# Side-chain swaps in a minibinder against a RelE/StbE family toxin

Target sequence: MRVIYSEKSLKSLKKLDKPIQKMIIHYMEKVGQLEEPRARGKALSANLRGFWRYRVSNYRIICEIDDDKLIICVVEVDHRKNIYKC

Starting binder sequence: GVDPNSPYLQITIREKNGILTVIVEKKGRRKRYTTKVPDPKKDKRAHRKTVKKMVRKIAKDFGLTKYQANNLKESAVQVPEGGKYIYPFPN

Co-folded model of the target and the binder:
């Protein structure tokens, strides 16, 4: 599958250190090349039904997967510590 | 914004009002490509052919790999009216 990024997720990605940006992009590209991209992710439920979560180091990557278009859309990139912001 | 120190090639693909727009950003270079495209609902083959011609020019101008050019082509064919796709490819 091809991996694309929303404007919001790309903006978040660009705020990260360059090595971290490269690591996340390479990881997601490898996920898109898998025969079963969902196998490395976790399906989200309830109000996030249809979204998938991947973990790369200390970062969470939230995606939508479109089987008809063969696209993985990264919609959110978060550091795990963001849950502690005031 | 264009980041000259970006570790990747970024390609933005948009189609609106029958005009396909592709913006390529690589190591501080930024170039915008536009073309009129046939309505894919009326003539899918002509639409794909038009997209392919633009992708060949972009691939030559920026030295895209076969992988990058194929991904650009498939994404440009699939971008919906009013839609937008953004690809950061590793350098």
């Amino acid at each position: 599958m091809r991996v694309i990024y929303s404007e919001k997720s790309l903006k978040s990605l660009k705020k990260l250190d360059k090595p971290i940006q490269k690591m996340i992009i390479h990881y997601m590209e490898k996920v898109g090349q898998l025969e079963e991209p969902r196998a490395r992710g976790k399906a989200l439920s309830a109000n996030l039904r249809g979204f998938w979560r991947y973990r790369v180091s200390n970062y969470r990557i939230i995606c939508e997967i479109d089987d008809d278009k063969l696209i993985i859309c990264v919609v959110e990139v978060d550091h795990r510590k963001n849950i502690y912001k005031c | 914004g264009v980041d000259p120190n970006s570790p990747y090639l970024q390609i933005t693909i948009r189609e609106k009002n029958g005009i396909l727009t592709v913006i390529v950003e690589k190591k501080g270079r930024r170039k915008r490509y536009t073309t009129k495209v046939p309505d894919p609902k009326k003539d899918k083959r002509a639409h794909r052919k038009t997209v392919k011609k633009m992708v060949r020019k972009i691939a030559k101008d920026f030295g895209l790999t076969k992988y990058q050019a194929n991904n650009l082509k498939e994404s440009a064919v699939q971008v919906p009216e009013g839609g937008k796709y953004i690809y950061p490819f590793p350098n």

Our target is a RelE/StbE family mRNA interferase toxin from a type II toxin-antitoxin system of Peptoniphilaceae, and our binder has 91 residues. Every structure and binding outcome here comes from a computer prediction, and none from an experiment.

The site has two main parts. One is a target strand, Arg2 to Tyr5, with Lys69 and Ile71 nearby; the binder's fourth strand pairs with it through a backbone hydrogen bond. The other is a helical surface, where the target's hydrophobic Leu10 and Ile25 lie among charged residues such as Glu7, Lys14, Lys18 and Glu29.

Each variant is built from, and compared with, the best design so far, which we call the incumbent.

## p.Asp3Tyr and p.Tyr67His

Asp3, in a binder loop, forms a salt bridge with target Lys18, while Tyr67, in the binder's second helix, hydrogen-bonds to target Glu29. With tyrosine and histidine in their places, the variant is predicted to bind worse. It cannot be placed reliably, so we have no new contacts to read. Losing either polar link could be responsible.

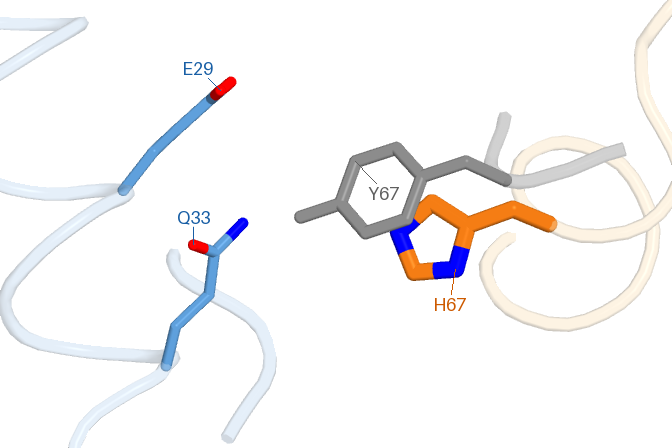
Here is p.Tyr67His near target Glu29 and Gln33, with the old side chain gray, the new one orange and target residues blue. These views use one predicted model apiece and draw its polar contacts as dashes; the text counts only contacts that most of the models share.

## p.Asn71Glu and p.Asn91Gly

The binder's Asn71, in the second helix, rests against target Arg2, and its terminal Asn91 grazes target Lys22. Swapping them for glutamate and glycine is expected to hurt. Glutamate could in principle pair with arginine, but with the binding geometry uncertain, we cannot tell which swap is at fault.

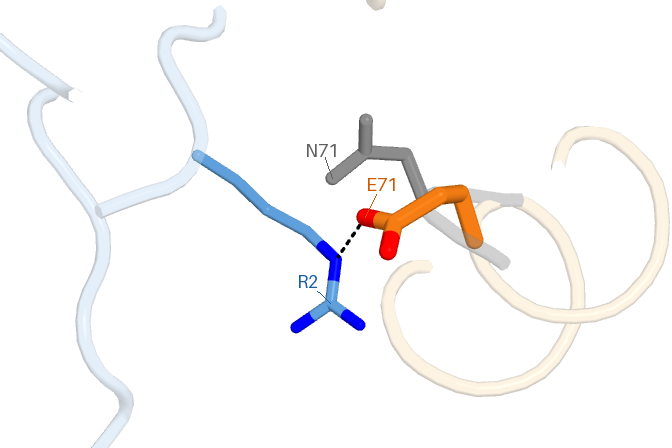
The p.Asn71Glu swap appears beside target Arg2.

## p.Gln10Glu and p.Tyr67Gln

Gln10, on the binder's first strand, hydrogen-bonds to target Lys14 and now becomes acidic. Binder Tyr67, the partner of target Glu29, becomes glutamine. The modelled interface deteriorates, leaving no trustworthy arrangement. Perhaps glutamine lacks tyrosine's reach, though the swaps cannot be separated.

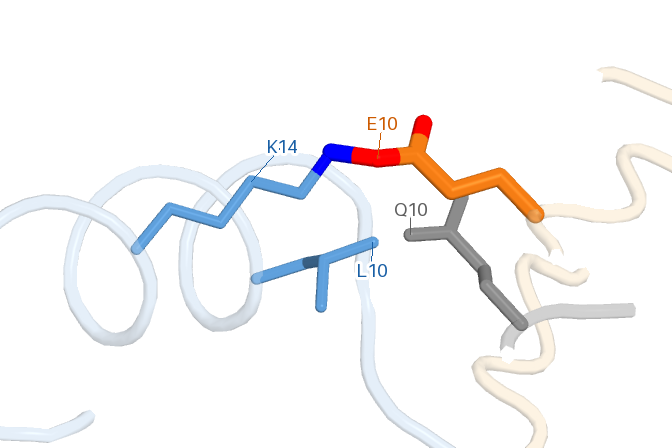
We see p.Gln10Glu with target Leu10 and Lys14.

## p.Pro88Glu

On the binder's fourth strand, Pro88 nestles against target Tyr5, Leu10 and Ile25. Glutamate here is predicted to be harmful. Its contacts are unresolved, but the likely cost is pushing a charge into a largely hydrophobic patch.

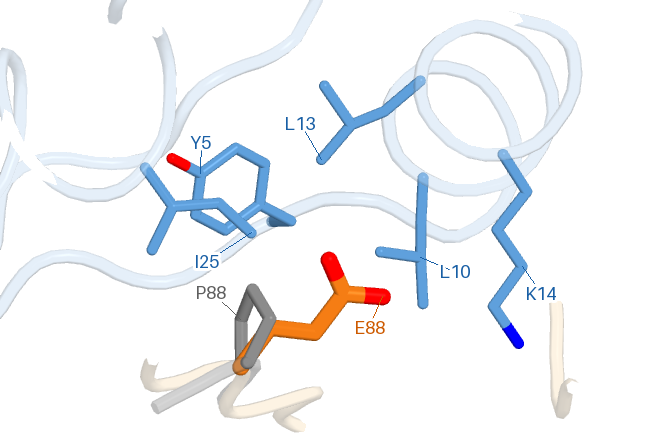
The p.Pro88Glu variant is laid onto the earlier design's pose, among target Tyr5, Leu10, Leu13, Lys14 and Ile25.

## p.Ser75Asp

Ser75, in the binder's second helix, hydrogen-bonds to target Arg2. With aspartate, the design is predicted to bind worse, and no dependable complex emerges. Opposite charges do not guarantee a gain: the small hydroxyl may fit better, and aspartate tends to be unfavorable within helices.

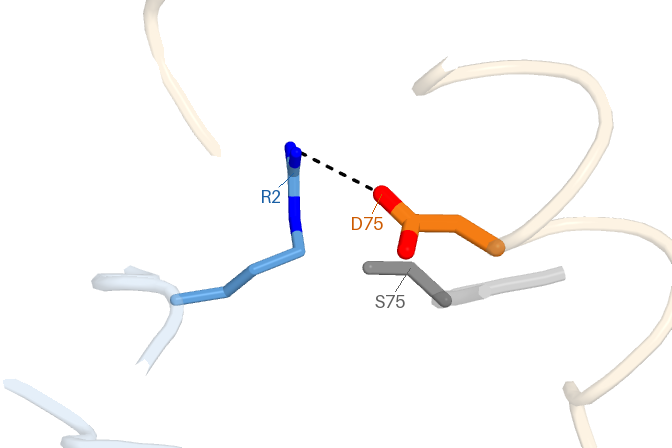
This view shows p.Ser75Asp and target Arg2.

## p.Pro7Gln

The binder's loop residue Pro7 leans on target Lys18 and Gln21. Swapping in glutamine is expected to hurt. The binder's position becomes uncertain, so contacts offer no explanation.

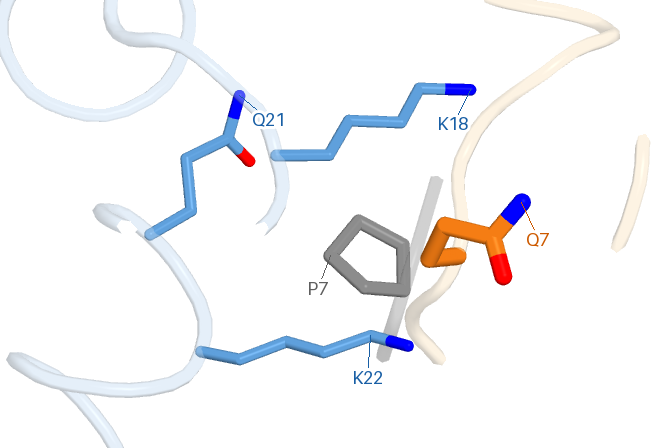
Target Lys18, Gln21 and Lys22 are drawn around p.Pro7Gln.

## p.Lys84Tyr

Lys84, on the binder's fourth strand, lies against target Glu7 and forms a salt bridge with it. When tyrosine takes over, the modelled interface deteriorates. We get no reliable view of the new ring, but a neutral side chain cannot keep that charge pair, which is probably the trouble.

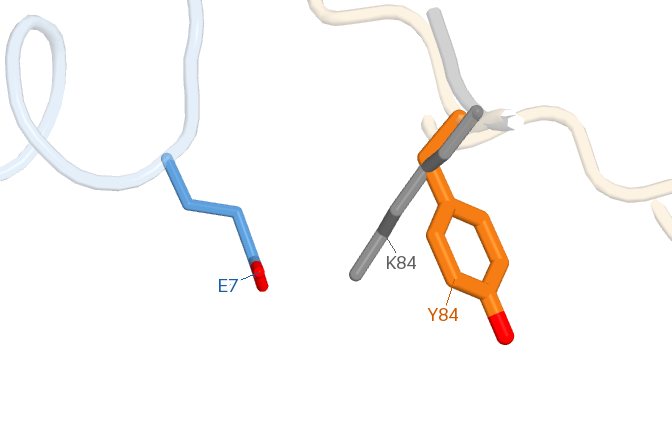
The p.Lys84Tyr variant is overlaid on the earlier design's pose beside target Glu7.

## p.Asn71Glu and p.Lys84Tyr

Now two familiar swaps come together, replacing binder Asn71, next to target Arg2, and binder Lys84, paired with target Glu7. The combination is predicted to be harmful, again without a settled geometry. The tyrosine swap alone could account for that, so we learn little about the glutamate. The starting design is still the incumbent.

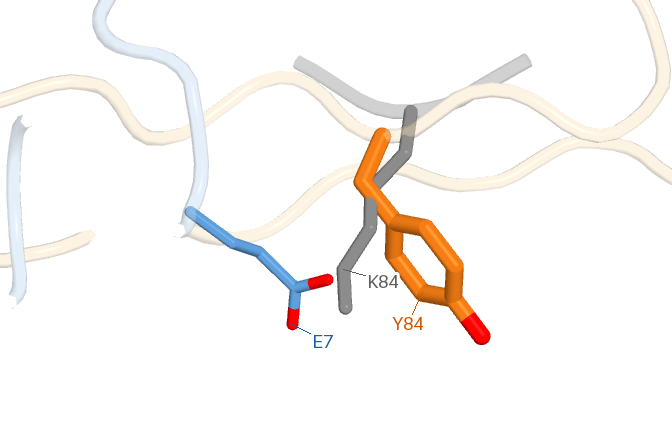
Here p.Lys84Tyr is shown with target Glu7, this variant being laid onto the earlier design's pose.

## p.Pro7Glu and p.Pro90Thr

Binder Pro7 contacts target Lys18 and Gln21, and Pro90, on the binder's fourth strand, meets target Ile25, His26 and Glu29. Replacing both is predicted to be harmless but brings no gain, so the incumbent stays.

The new glutamate only brushes target Lys22. The threonine sits against target Lys22, Ile25 and His26, with a backbone hydrogen bond to Glu29. Neither proline seems indispensable, although one swap could be offsetting the other.

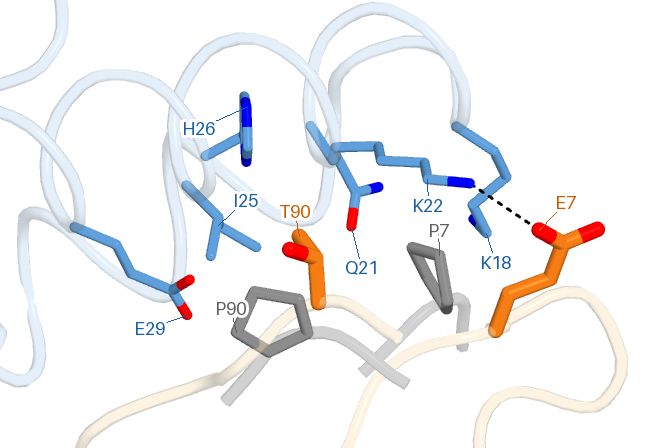
Both p.Pro90Thr and p.Pro7Glu appear with target Lys18, Gln21, Lys22, Ile25, His26 and Glu29.

## p.Ile23Thr and p.Asn71Val

Ile23, on the binder's second strand, has no lasting contact with the target, while binder Asn71 adjoins target Arg2. This variant is predicted to bind better, and both swaps enter the new incumbent.

The threonine stays out of the interface, and the valine still rests on target Arg2, so the contacts do not explain the gain. Valine may suit the nonpolar stretch of the arginine side chain, but we cannot credit either swap alone.

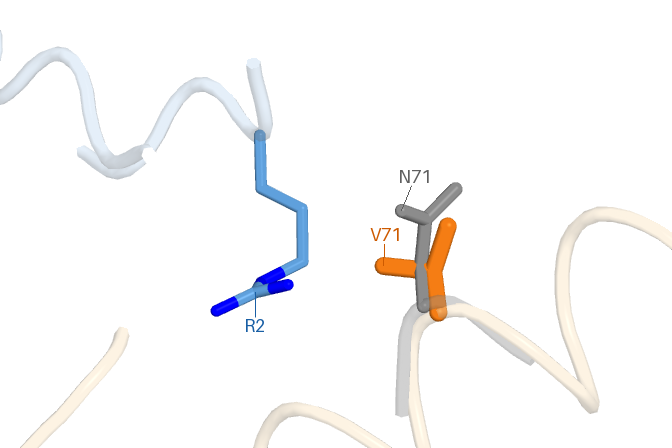
The p.Asn71Val swap is drawn next to target Arg2.

## p.Lys66Ser and p.Pro88Leu

Lys66, in the binder's second helix, makes no consistent target contact. In this incumbent, binder Pro88 touches target Tyr5 and Ile25. With serine and leucine, the modelled interface improves greatly, and we carry both forward.

The leucine reaches target Leu10 as well as Tyr5 and Ile25, while the serine finds no steady partner. The gain comes even though binder Tyr8 and Gln10 lose their hold on target Lys14. Leucine plausibly fills the hydrophobic patch better, which would fit the poor result with glutamate, though the serine may contribute too.

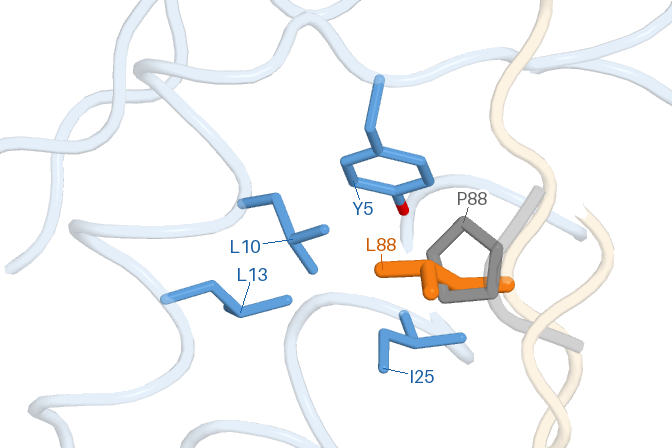
We see p.Pro88Leu among target Tyr5, Leu10, Leu13 and Ile25.

## p.Tyr87Leu

Tyr87, on the binder's fourth strand, hydrogen-bonds to target Arg2 and lies along Arg2, Val3 and Ile4. Leucine is expected to help, and this variant becomes the incumbent.

Curiously, the leucine only skims target Val3 and Ile4. Elsewhere, binder Tyr67 gains contact with target Gln33, and binder Asn91 gains a backbone hydrogen bond to target Lys22. Removing the ring may let the whole binder settle more favorably.

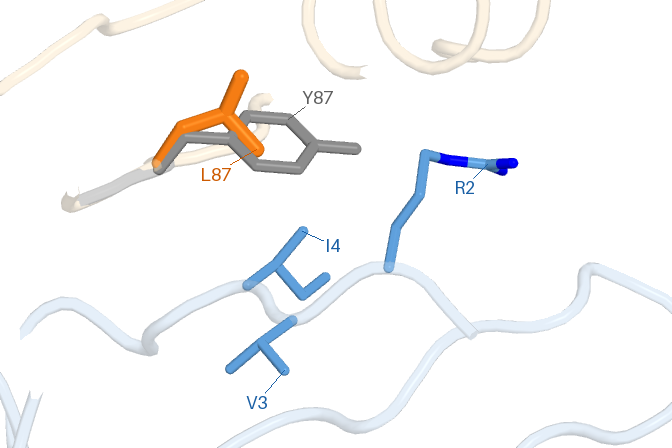
Target Arg2, Val3 and Ile4 accompany p.Tyr87Leu.

## p.Asp3Tyr and p.Tyr8Trp

Binder Asp3 has its salt bridge to target Lys18, and Tyr8, on the binder's first strand, touches target Ile25. The double swap is predicted to be harmful and is not kept.

The tryptophan spreads across target Leu10, Leu13, Lys14, Gln21 and Ile25, while the new tyrosine holds no stable contact. Crowding by the larger ring, the lost salt bridge, or both may outweigh that wider reach.

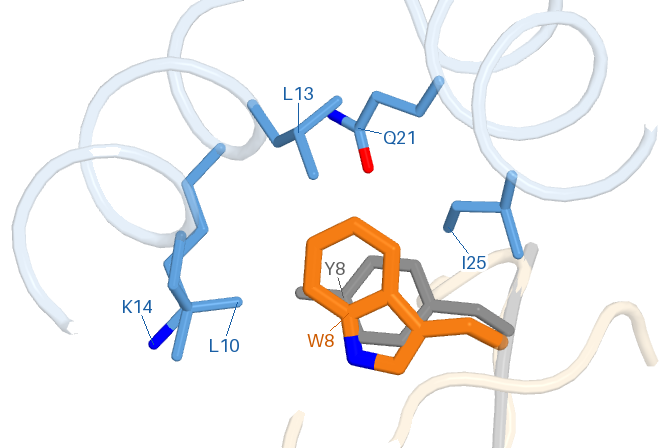
This is p.Tyr8Trp with target Leu10, Leu13, Lys14, Gln21 and Ile25.

## p.Asp3Tyr and p.Asn5Asp

Both of these binder loop residues face target Lys18, Asp3 through its salt bridge and Asn5 through a glancing contact. Predicted binding is essentially unchanged, and the incumbent stands.

Again the tyrosine finds no partner, and the new aspartate only grazes the lysine. The salt bridge may be dispensable, or the relocated charge may compensate. That casts some suspicion on the previous variant's tryptophan without isolating it.

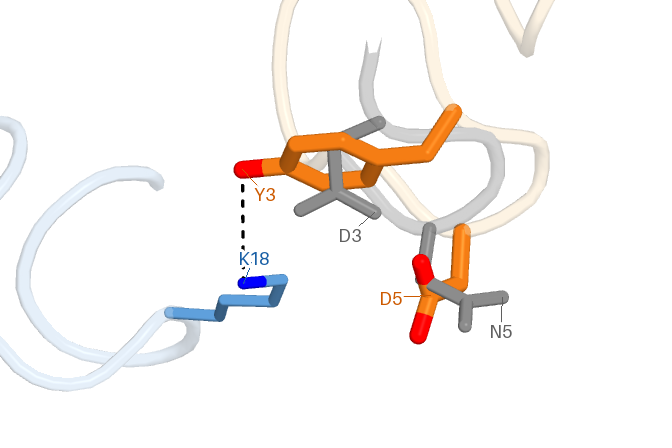
The swaps p.Asp3Tyr and p.Asn5Asp are shown near target Lys18.

## p.Gln78Glu and p.Leu88Trp

Gln78, in the binder's second helix, hydrogen-bonds to target Arg2 and to the backbone of target Lys69, which it also lies against. Binder Leu88 covers target Tyr5, Leu10 and Ile25. With glutamate and tryptophan, the design is predicted to bind far worse, and we keep neither.

The glutamate forms a salt bridge with target Arg2 but lets go of Lys69. The tryptophan adds target Leu13, Lys14 and Gln21, and binder Tyr8 and Gln10 regain target Lys14. However, binder Tyr8 leaves target Ile25, binder Ile86 stops packing against target Tyr5, and binder Asn91 loses its bond to target Lys22. An oversized ring may be displacing its neighbors, though either swap could carry the cost.

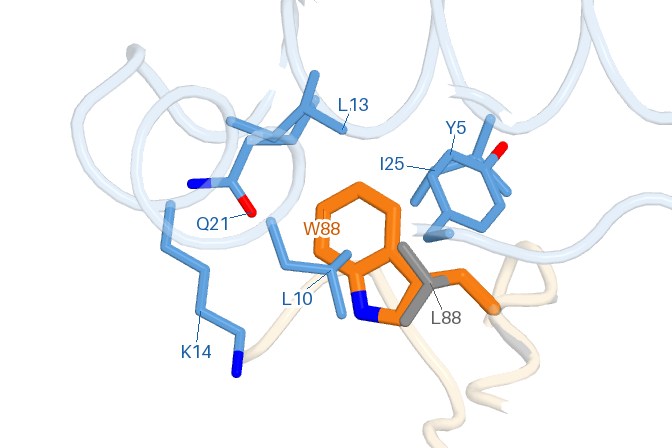
Here p.Leu88Trp lies among target Tyr5, Leu10, Leu13, Lys14, Gln21 and Ile25.

## p.Gln10Met

By now, binder Gln10 makes only faint contact with target Leu10 and Lys14. Methionine leaves the modelled interface about as good as before and is not adopted. It does settle against target Leu10, but that contact apparently adds little.

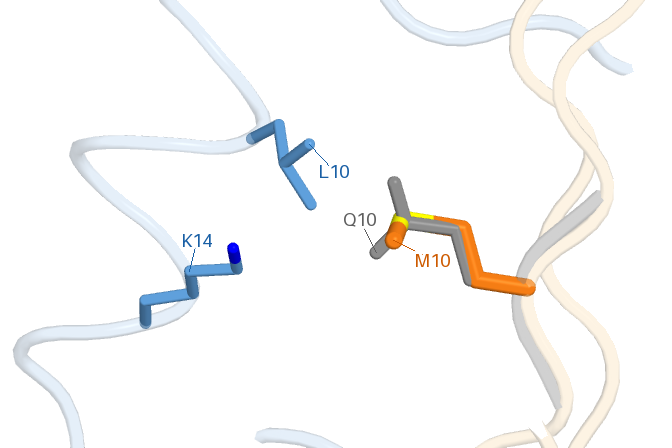
The p.Gln10Met swap appears with target Leu10 and Lys14.

## The design with p.Ile23Thr, p.Lys66Ser, p.Asn71Val, p.Tyr87Leu and p.Pro88Leu

The incumbent carrying these five swaps is our best design. It is predicted to bind far better than the start, and its interface is modelled with confidence.

Final sequence: GVDPNSPYLQITIREKNGILTVTVEKKGRRKRYTTKVPDPKKDKRAHRKTVKKMVRKIAKDFGLTSYQANVLKESAVQVPEGGKYILLFPN

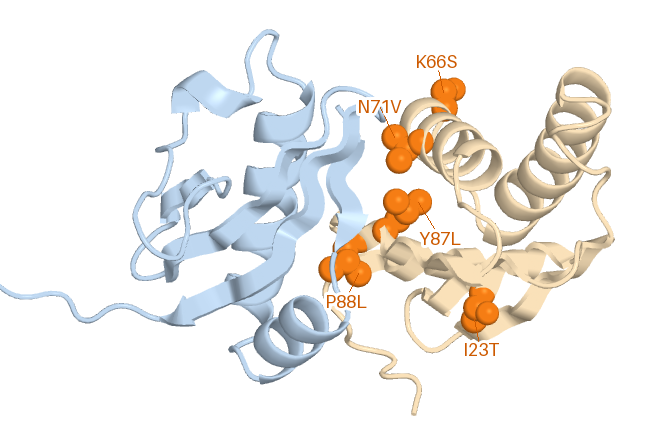
The whole final complex shows the target in pale blue, the binder in pale orange and side chains that differ from the start as orange spheres.

So what does this target want? The predictions favor a binder strand anchored by Ile86's backbone bond to target Tyr5. Along it, they favor positive Lys84 opposite target Glu7, aromatic Tyr85 against target Ile4 and Ile71, and leucine over tyrosine at 87. At binder position 88, a medium-sized hydrophobic side chain appears to suit target Tyr5, Leu10 and Ile25.

From the binder's second helix, they favor neutral hydrogen bonders, Ser75 and probably Gln78, around target Arg2, with valine acceptable at 71. Binder Tyr8 and Tyr67 support the interface on the target's helical side, while binder positions 3, 10 and 90 look more forgiving.

The predictions argue against glutamate at binder position 88, aspartate at 75, tyrosine at 84 and glutamine at 7. Tryptophan at 8 or 88 also deserves caution, though each is tested only alongside another swap: touching more of this target does not by itself improve predicted binding.